# Mutations at the interface between a nanobody and a bacterial cyclase

The surface covered by this nanobody is a set of β-strands and an adjoining loop on a bacterial cyclase, where aromatic and aliphatic side chains lie among charged ones. All structures and outcomes described here come from calculation, and none has been measured.

Target sequence: MARIFLTHKVKDYDEWKEGYDADGERRQAAGLIEGGHFHSSDDRNSFLIVWDTEIGIDETTAMVTGMMADEELAKLMEEAGVLEKPEFWVA

Starting nanobody: QVQLQESGGGLVQPGGSLRLSCAASGRTFSINIMSWFRQAPGKEREFVAVAIWAGDRTFYADSVQGRFTVSRDDAKNTVYLQMNSLKPEDTAVYYCAILQRDPSGNILEYWGQGTQVTVSA

The two are predicted to dock like this:
């Protein structure tokens, strides 16, 4: 079991959230378990996503690293209004 | 081995303030993330706030947004949770947890023992 912390800055959280929710099947297939969204006090469009996984830390790190290198996902994030490359930590 | 000790809990009236501390002692490596959780009687443990060490960034659950503030003192390996405008719904045991990376690259998670916060008239 592992946990992912991932930062996002988006153009509009509510619009981004619609796309996020619509992507639920892909996340479930990847084994991402929802852990919550936590917002910066100064900007709701800056937030932290937490996911849990049932696989180990090394496998989770490889999965997230691959996702961050995936050009199709990068394009979808840009279309969803993601303004900066996400940073992530796996524990 | 790292030990975490929460302090600063207590009984306070609604609208009052408390400042929680979480001090890390022992052999600490690079701390990556520090989190505050809480658990009310009969409820599941929930995230309250997360501090990302690099970049001094903090994030909050909606239920505490605007009322709680995380700060830190890197020289003392201590993180604080300033809780203002407290409500009875904030009554819980508050826990801190840290994530750090050891020299072998393993992620190590440590939890404190908790401090009770009670908000009642």
């Amino acid at each position: 079991m592992a946990r992912i912390f991932l930062t996002h800055k988006v153009k509009d959280y509510d619009e981004w959230k619609e796309g996020y929710d619509a992507d639920g099947e892909r996340r479930q297939a990847a084994g991402l378990i929802e852990g919550g969204h936590f917002h910066s006090s100064d900007d709701r469009n800056s937030f932290l996503i937490v996911w849990d996984t049932e696989i180990g830390i090394d496998e989770t790190t490889a999965m997230v690293t691959g996702m961050m290198a995936d050009e199709e996902l990068a394009k979808l994030m840009e279309e969803a209004g993601v303004l900066e490359k996400p940073e992530f930590w796996v524990a | 081995q790292v030990q975490l000790q929460e302090s600063g809990g207590g009984l306070v009236q609604p609208g009052g303030s408390l400042r929680l501390s979480c001090a890390a002692s022992g052999r600490t490596f690079s701390i990556n993330i520090m989190s505050w959780f809480r658990q009310a009687p009969g409820k599941e443990r929930e995230f309250v706030a997360v501090a990302i060490w690099a970049g001094d960034r903090t994030f909050y659950a909606d239920s505490v947004q605007g009322r709680f503030t995380v700060s830190r003192d890197d020289a003392k390996n201590t993180v604080y949770l300033q809780m203002n405008s407290l409500k009875p719904e904030d009554t819980a045991v508050y826990y801190c947890a840290i994530l750090q990376r050891d020299p072998s690259g393993n992620i190590l998670e440590y939890w404190g023992q908790g401090t009770q916060v009670t908000v009642s008239a």

Residues are numbered sequentially along each chain, without an antibody numbering scheme. Mutations always belong to the binder, and each design is compared with the baseline, the best design up to that point.

## I33V + F59M

I33 in CDR1 rests against target F5 and W89, while F59 in CDR2 touches target T7, F38, H39, S40, F47 and L48. Mutating both is predicted to destabilize the complex greatly. The model cannot place the variant reliably, perhaps because two hydrophobic contacts are reduced at once.

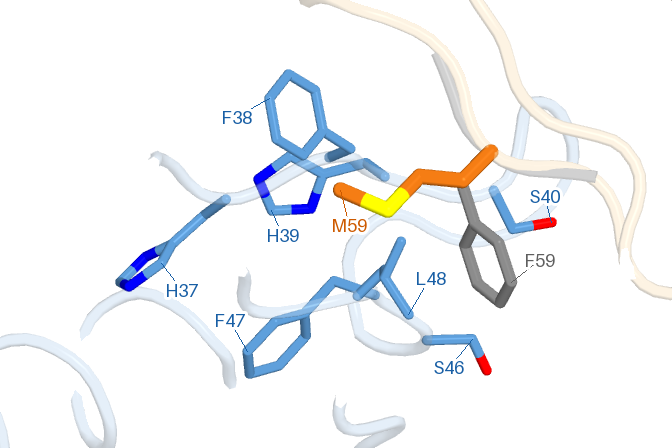
F59M overlaid on the baseline pose near target F38, H39, F47 and L48, with the old side chain gray, the new one orange and target residues blue. Only one of the repeated predictions is pictured each time, with dashes for its possible hydrogen bonds; the text goes by what most predictions agree on, which may be fewer bonds.

## T28I

T28 in CDR1 has no stable contact with the target. With isoleucine here, the design ranks much higher and becomes the baseline. I28 makes no lasting contact either, so the interface does not explain the gain.

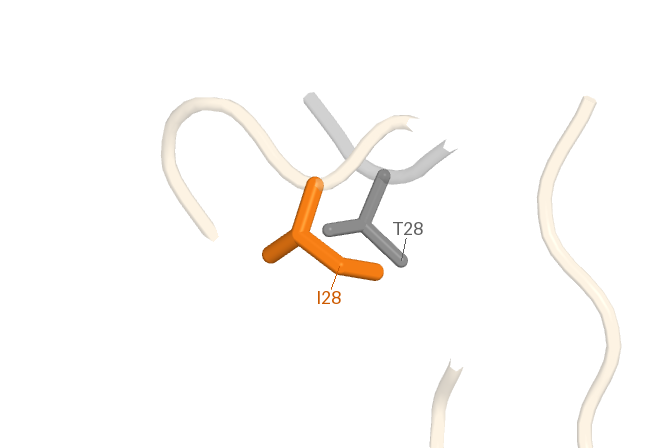
T28I, with no target residue near enough to draw.

## F59N

The F59 ring lies against target F38, H39, S40, F47 and L48. Asparagine is strongly disfavored by the calculation. No dependable binding mode emerges, and a small polar amide is probably a poor substitute in this largely hydrophobic patch.

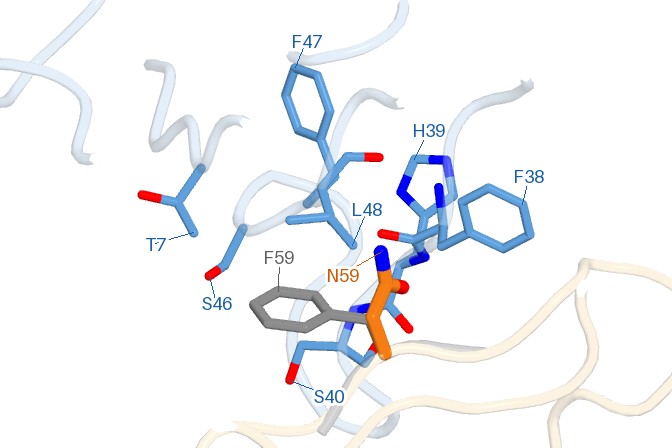
F59N overlaid on the baseline pose near target F38, H39, F47 and L48.

## I52V + A54S

In CDR2, I52 touches target W89 and A54 has no regular partner. The pair is predicted to stabilize the complex and is carried forward. V52 retains W89, S54 hydrogen-bonds to target E87, and binder R57 gains contact with target T7. The new hydrogen bond is a plausible cause, although neither mutation is tested alone.

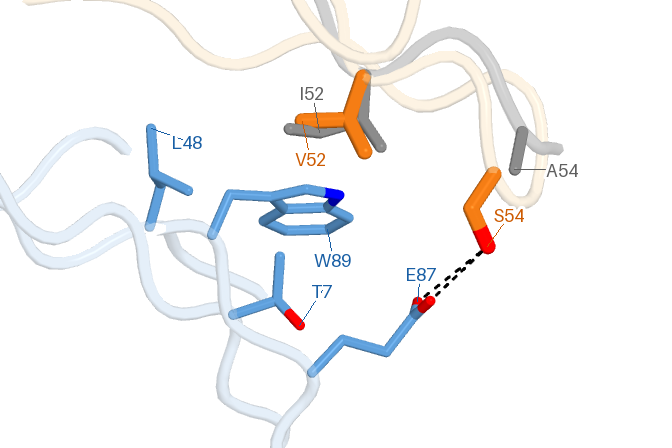
I52V + A54S beside target T7, L48, E87 and W89.

## R57N + L99Y

R57 in CDR2 touches target T7 and forms a salt bridge with target E87; L99 in CDR3 meets target F5 and A91. By the model, this variant is far less likely to bind. Y99 keeps the leucine's partners and hydrogen-bonds to target R3, but N57 disengages, and binder F47 loses target R3, F5 and V50. These losses appear to outweigh the gains, which include new contacts from binder Q65 and I107.

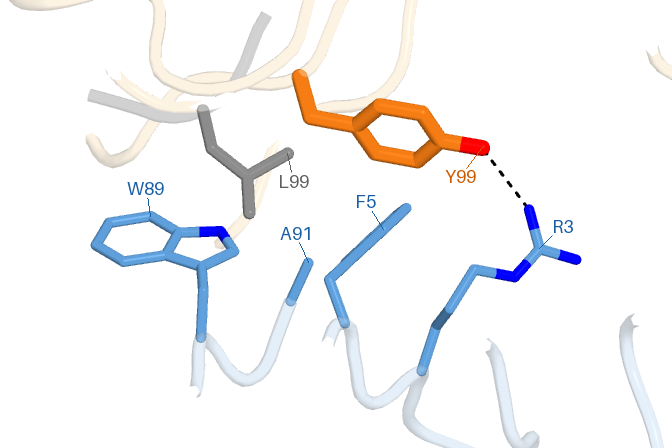
L99Y beside target R3, F5, W89 and A91.

## R57P

Here R57, the partner of target T7 and E87, changes alone. The design ranks far lower. Its placement is uncertain; proline cannot form the salt bridge and may also distort CDR2.

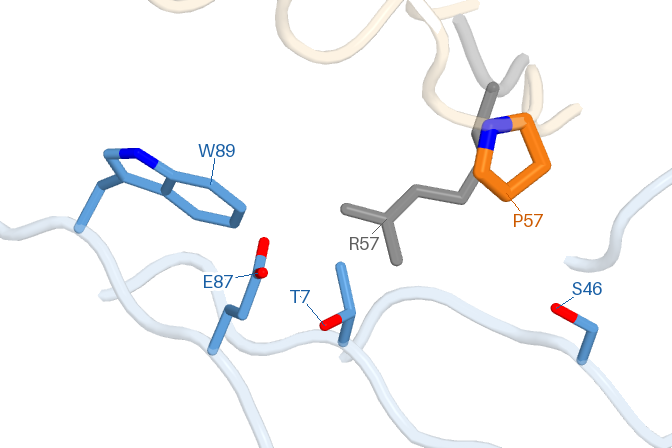
R57P near target T7, S46, E87 and W89.

## V52F + F59M

V52 leans on target W89, and F59 now contacts target T7, F38, H39, S46, F47 and L48. The calculation heavily disfavors the combination and yields no trustworthy arrangement. A ring at 52 might crowd W89, but its effect cannot be separated from that of M59.

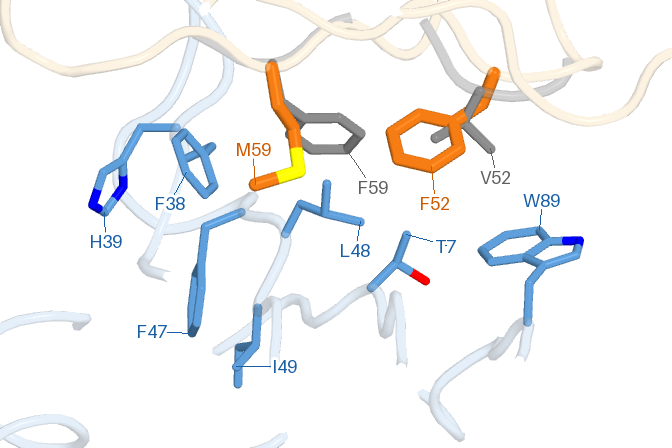
V52F + F59M overlaid on the baseline pose near target F38, L48 and W89.

## R57D

Aspartate reverses the charge of R57, which reaches target T7 and E87. A large destabilization is predicted. D57 holds no contact with the target, as might be expected of a short acidic side chain near a glutamate.

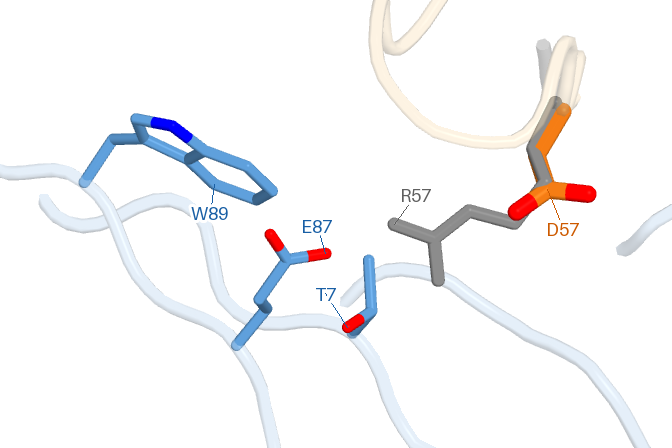
R57D near target T7, E87 and W89.

## E109I

E109 in CDR3 does not consistently touch the target. Isoleucine makes the nanobody much less likely to bind, according to the model. The variant finds no convincing position, and the contacts offer no explanation.

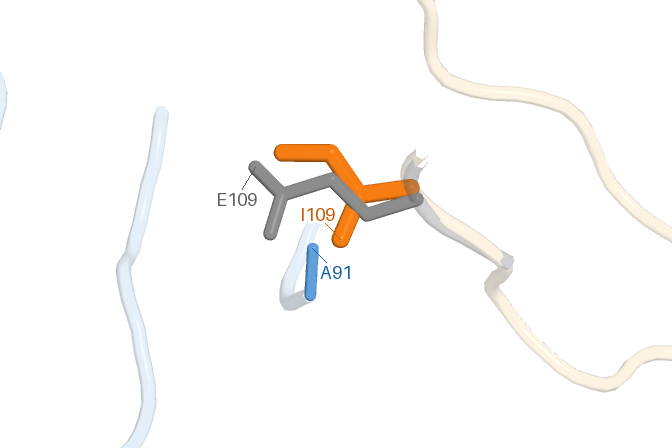
E109I overlaid on the baseline pose near target A91.

## F59T + I107M

F59 occupies the patch around target F38 and L48, and I107 in CDR3 touches target A91. This design falls far below the baseline in rank. No reliable complex is modelled. Threonine probably covers too little of the patch, though M107 may share responsibility.

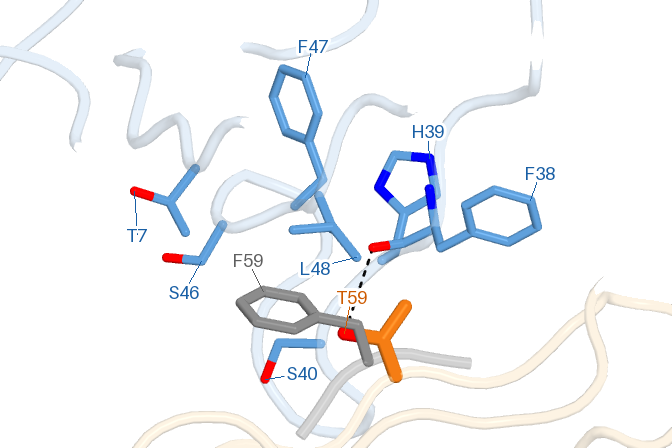
F59T near target T7, F38, H39, F47 and L48.

## S54F

The S54 hydroxyl hydrogen-bonds to target E87. Phenylalanine is predicted to destabilize the complex severely. The binding mode becomes uncertain, plausibly because a bulky ring with no hydrogen-bond donor suits the carboxylate poorly.

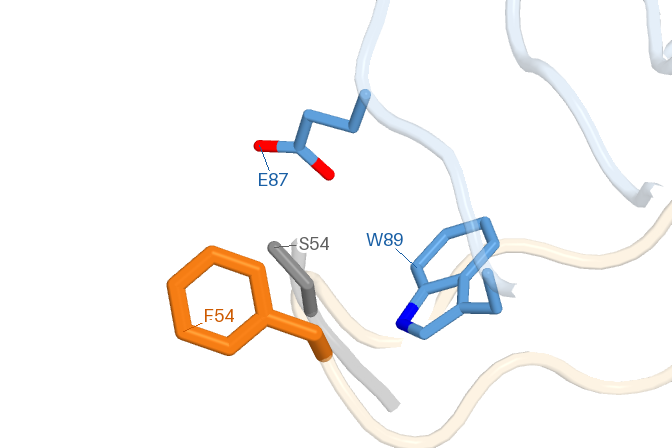
S54F beside target E87 and W89.

## R57Y + L99I

These mutations alter R57, which meets target T7 and E87, and L99, which meets target F5 and A91. Together they are strongly disfavored. The model settles on no clear orientation. Loss of the positive charge could be sufficient, leaving the effect of I99 unknown.

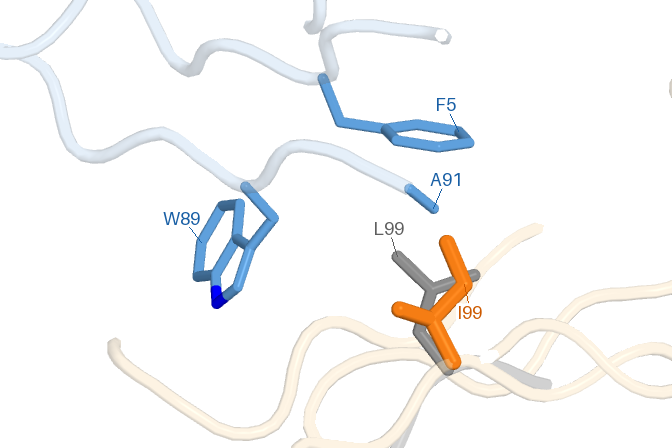
L99I beside target F5, W89 and A91.

## I107Q

I107 makes a nonpolar contact with target A91. The glutamine variant ranks much lower. Q107 leaves A91 and only grazes target W89 and V90, while binder Q65 gains a hydrogen bond to the target S40 backbone. The site seems to prefer a hydrophobic side chain to an amide.

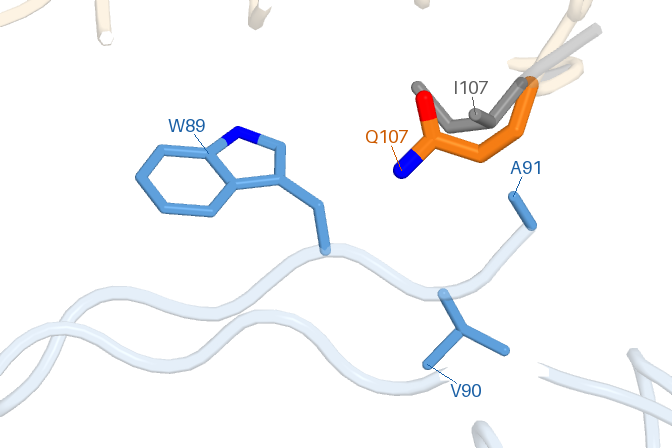
I107Q near target W89, V90 and A91.

## F29Y + Q100M

Neither F29 in CDR1 nor Q100 in CDR3 has a persistent target contact. The model finds this variant more likely to bind, and it becomes the baseline. Y29 and M100 also stay off the target, so any benefit is presumably indirect and cannot be assigned to either one.

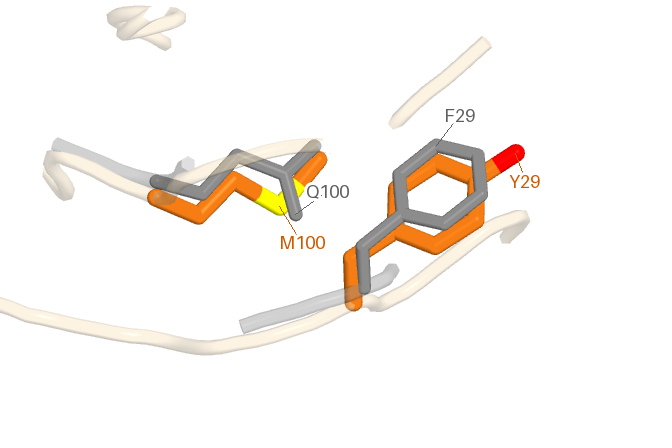
F29Y + Q100M, with no target residue close enough to show.

## I33W + V52L

Both I33 and V52 touch target W89, and I33 also touches target F5. Enlarging them is predicted to be highly destabilizing. The nanobody shifts: W33 spreads over target F5, T7, L48, E87, F88 and W89, while L52 only brushes T7 and E87. Binder S35, F37 and F47 gain contacts, but binder N32 loses target W89 and binder F47 loses target R3 and V50. The added bulk seems to displace a better fit.

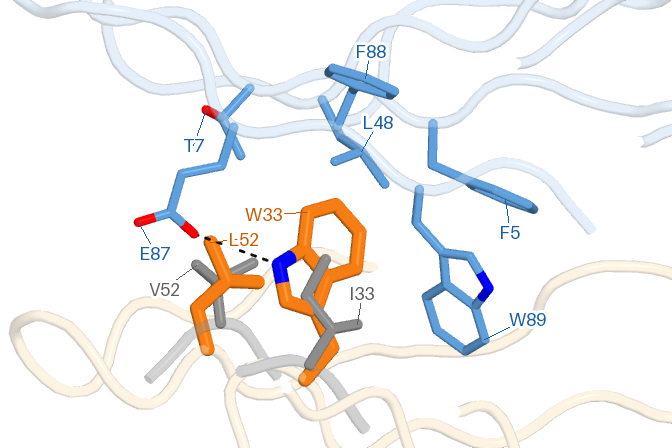
I33W + V52L near target F5, T7, E87 and W89, with the baseline binder overlaid on the new pose.

## R57Y

In the current baseline, R57 hydrogen-bonds to target T7 as well as pairing with target E87. Tyrosine is disfavored by a wide margin. Y57 keeps neither interaction. Since proline and aspartate also rank far lower, arginine's combination of reach and positive charge is probably what matters.

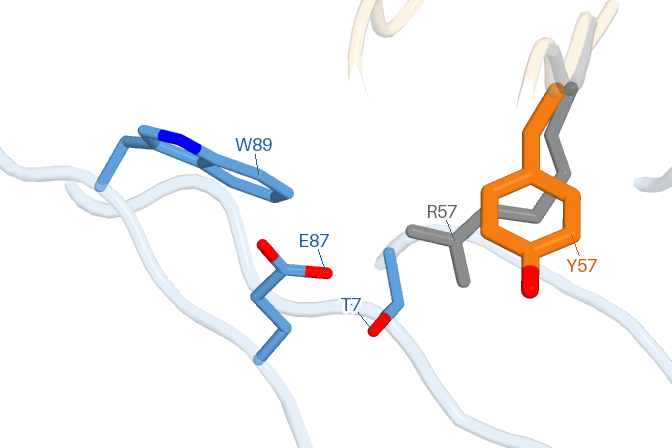
R57Y near target T7, E87 and W89.

## F59M

Methionine replaces F59, which touches target T7, F38, H39, S46, F47 and L48. The design ranks lower, though less drastically than the earlier variants at this position. M59 retains F38, H39, F47 and L48 but loses T7 and S46. Binder R57 also loses its hydrogen bond to T7, while binder Q65 gains contact with target S41. A flexible hydrophobic chain appears to replace the ring only in part.

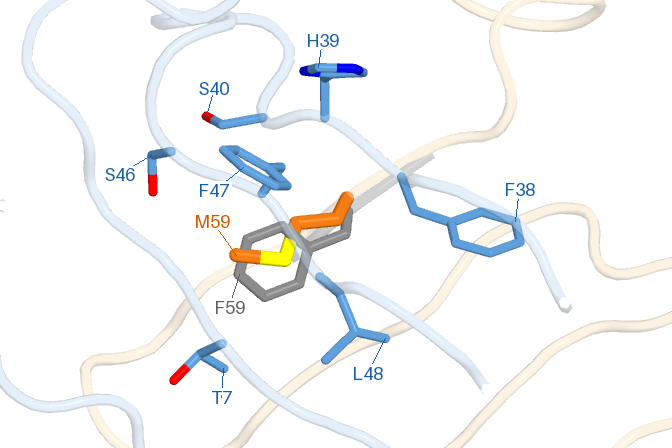
F59M among target T7, F38, H39, S46, F47 and L48.

## The final design

The best design carries T28I + F29Y + I52V + A54S + Q100M. It ranks far above the starting nanobody, and its interface is predicted with confidence.

Final sequence: QVQLQESGGGLVQPGGSLRLSCAASGRIYSINIMSWFRQAPGKEREFVAVAVWSGDRTFYADSVQGRFTVSRDDAKNTVYLQMNSLKPEDTAVYYCAILMRDPSGNILEYWGQGTQVTVSA

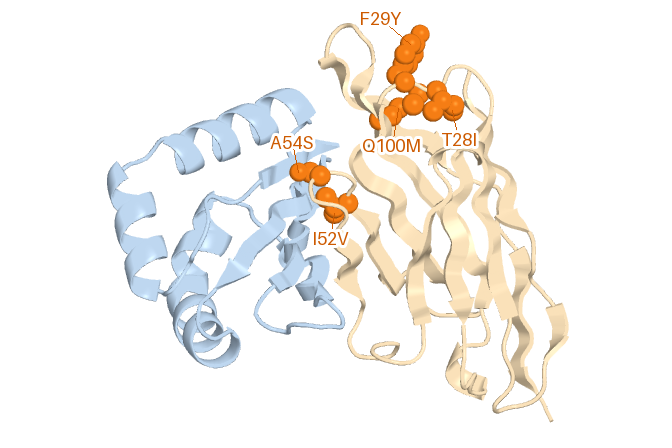
The final complex, with the target pale blue, the binder pale orange and the mutated side chains as orange spheres.

## What the target asks of a binder

The predictions favor hydrophobic coverage of the target's strands. Binder position 59 does best with phenylalanine against target F38, H39, F47 and L48. Around target F5, W89 and A91, the preferred design has medium-sized aliphatic residues, I33, V52, L99 and I107, although only 107 is tested alone. Beside target T7 and E87, the calculation favors arginine at 57 and a small hydrogen-bond donor at 54.

The framework also contributes in the model, though it is never mutated. Binder F47 lies on target R3, F5, F38 and V50, binder Y60 and Q65 hydrogen-bond to the target H39 backbone, and binder D62 forms a salt bridge with target R44.

The predictions argue against removing the charge at 57, shrinking the side chain at 59, placing a ring at 54 or an amide at 107, and enlarging 33 and 52 together. Positions without direct contacts also matter: I28 and the Y29 and M100 pair are favored, whereas I109 is strongly disfavored.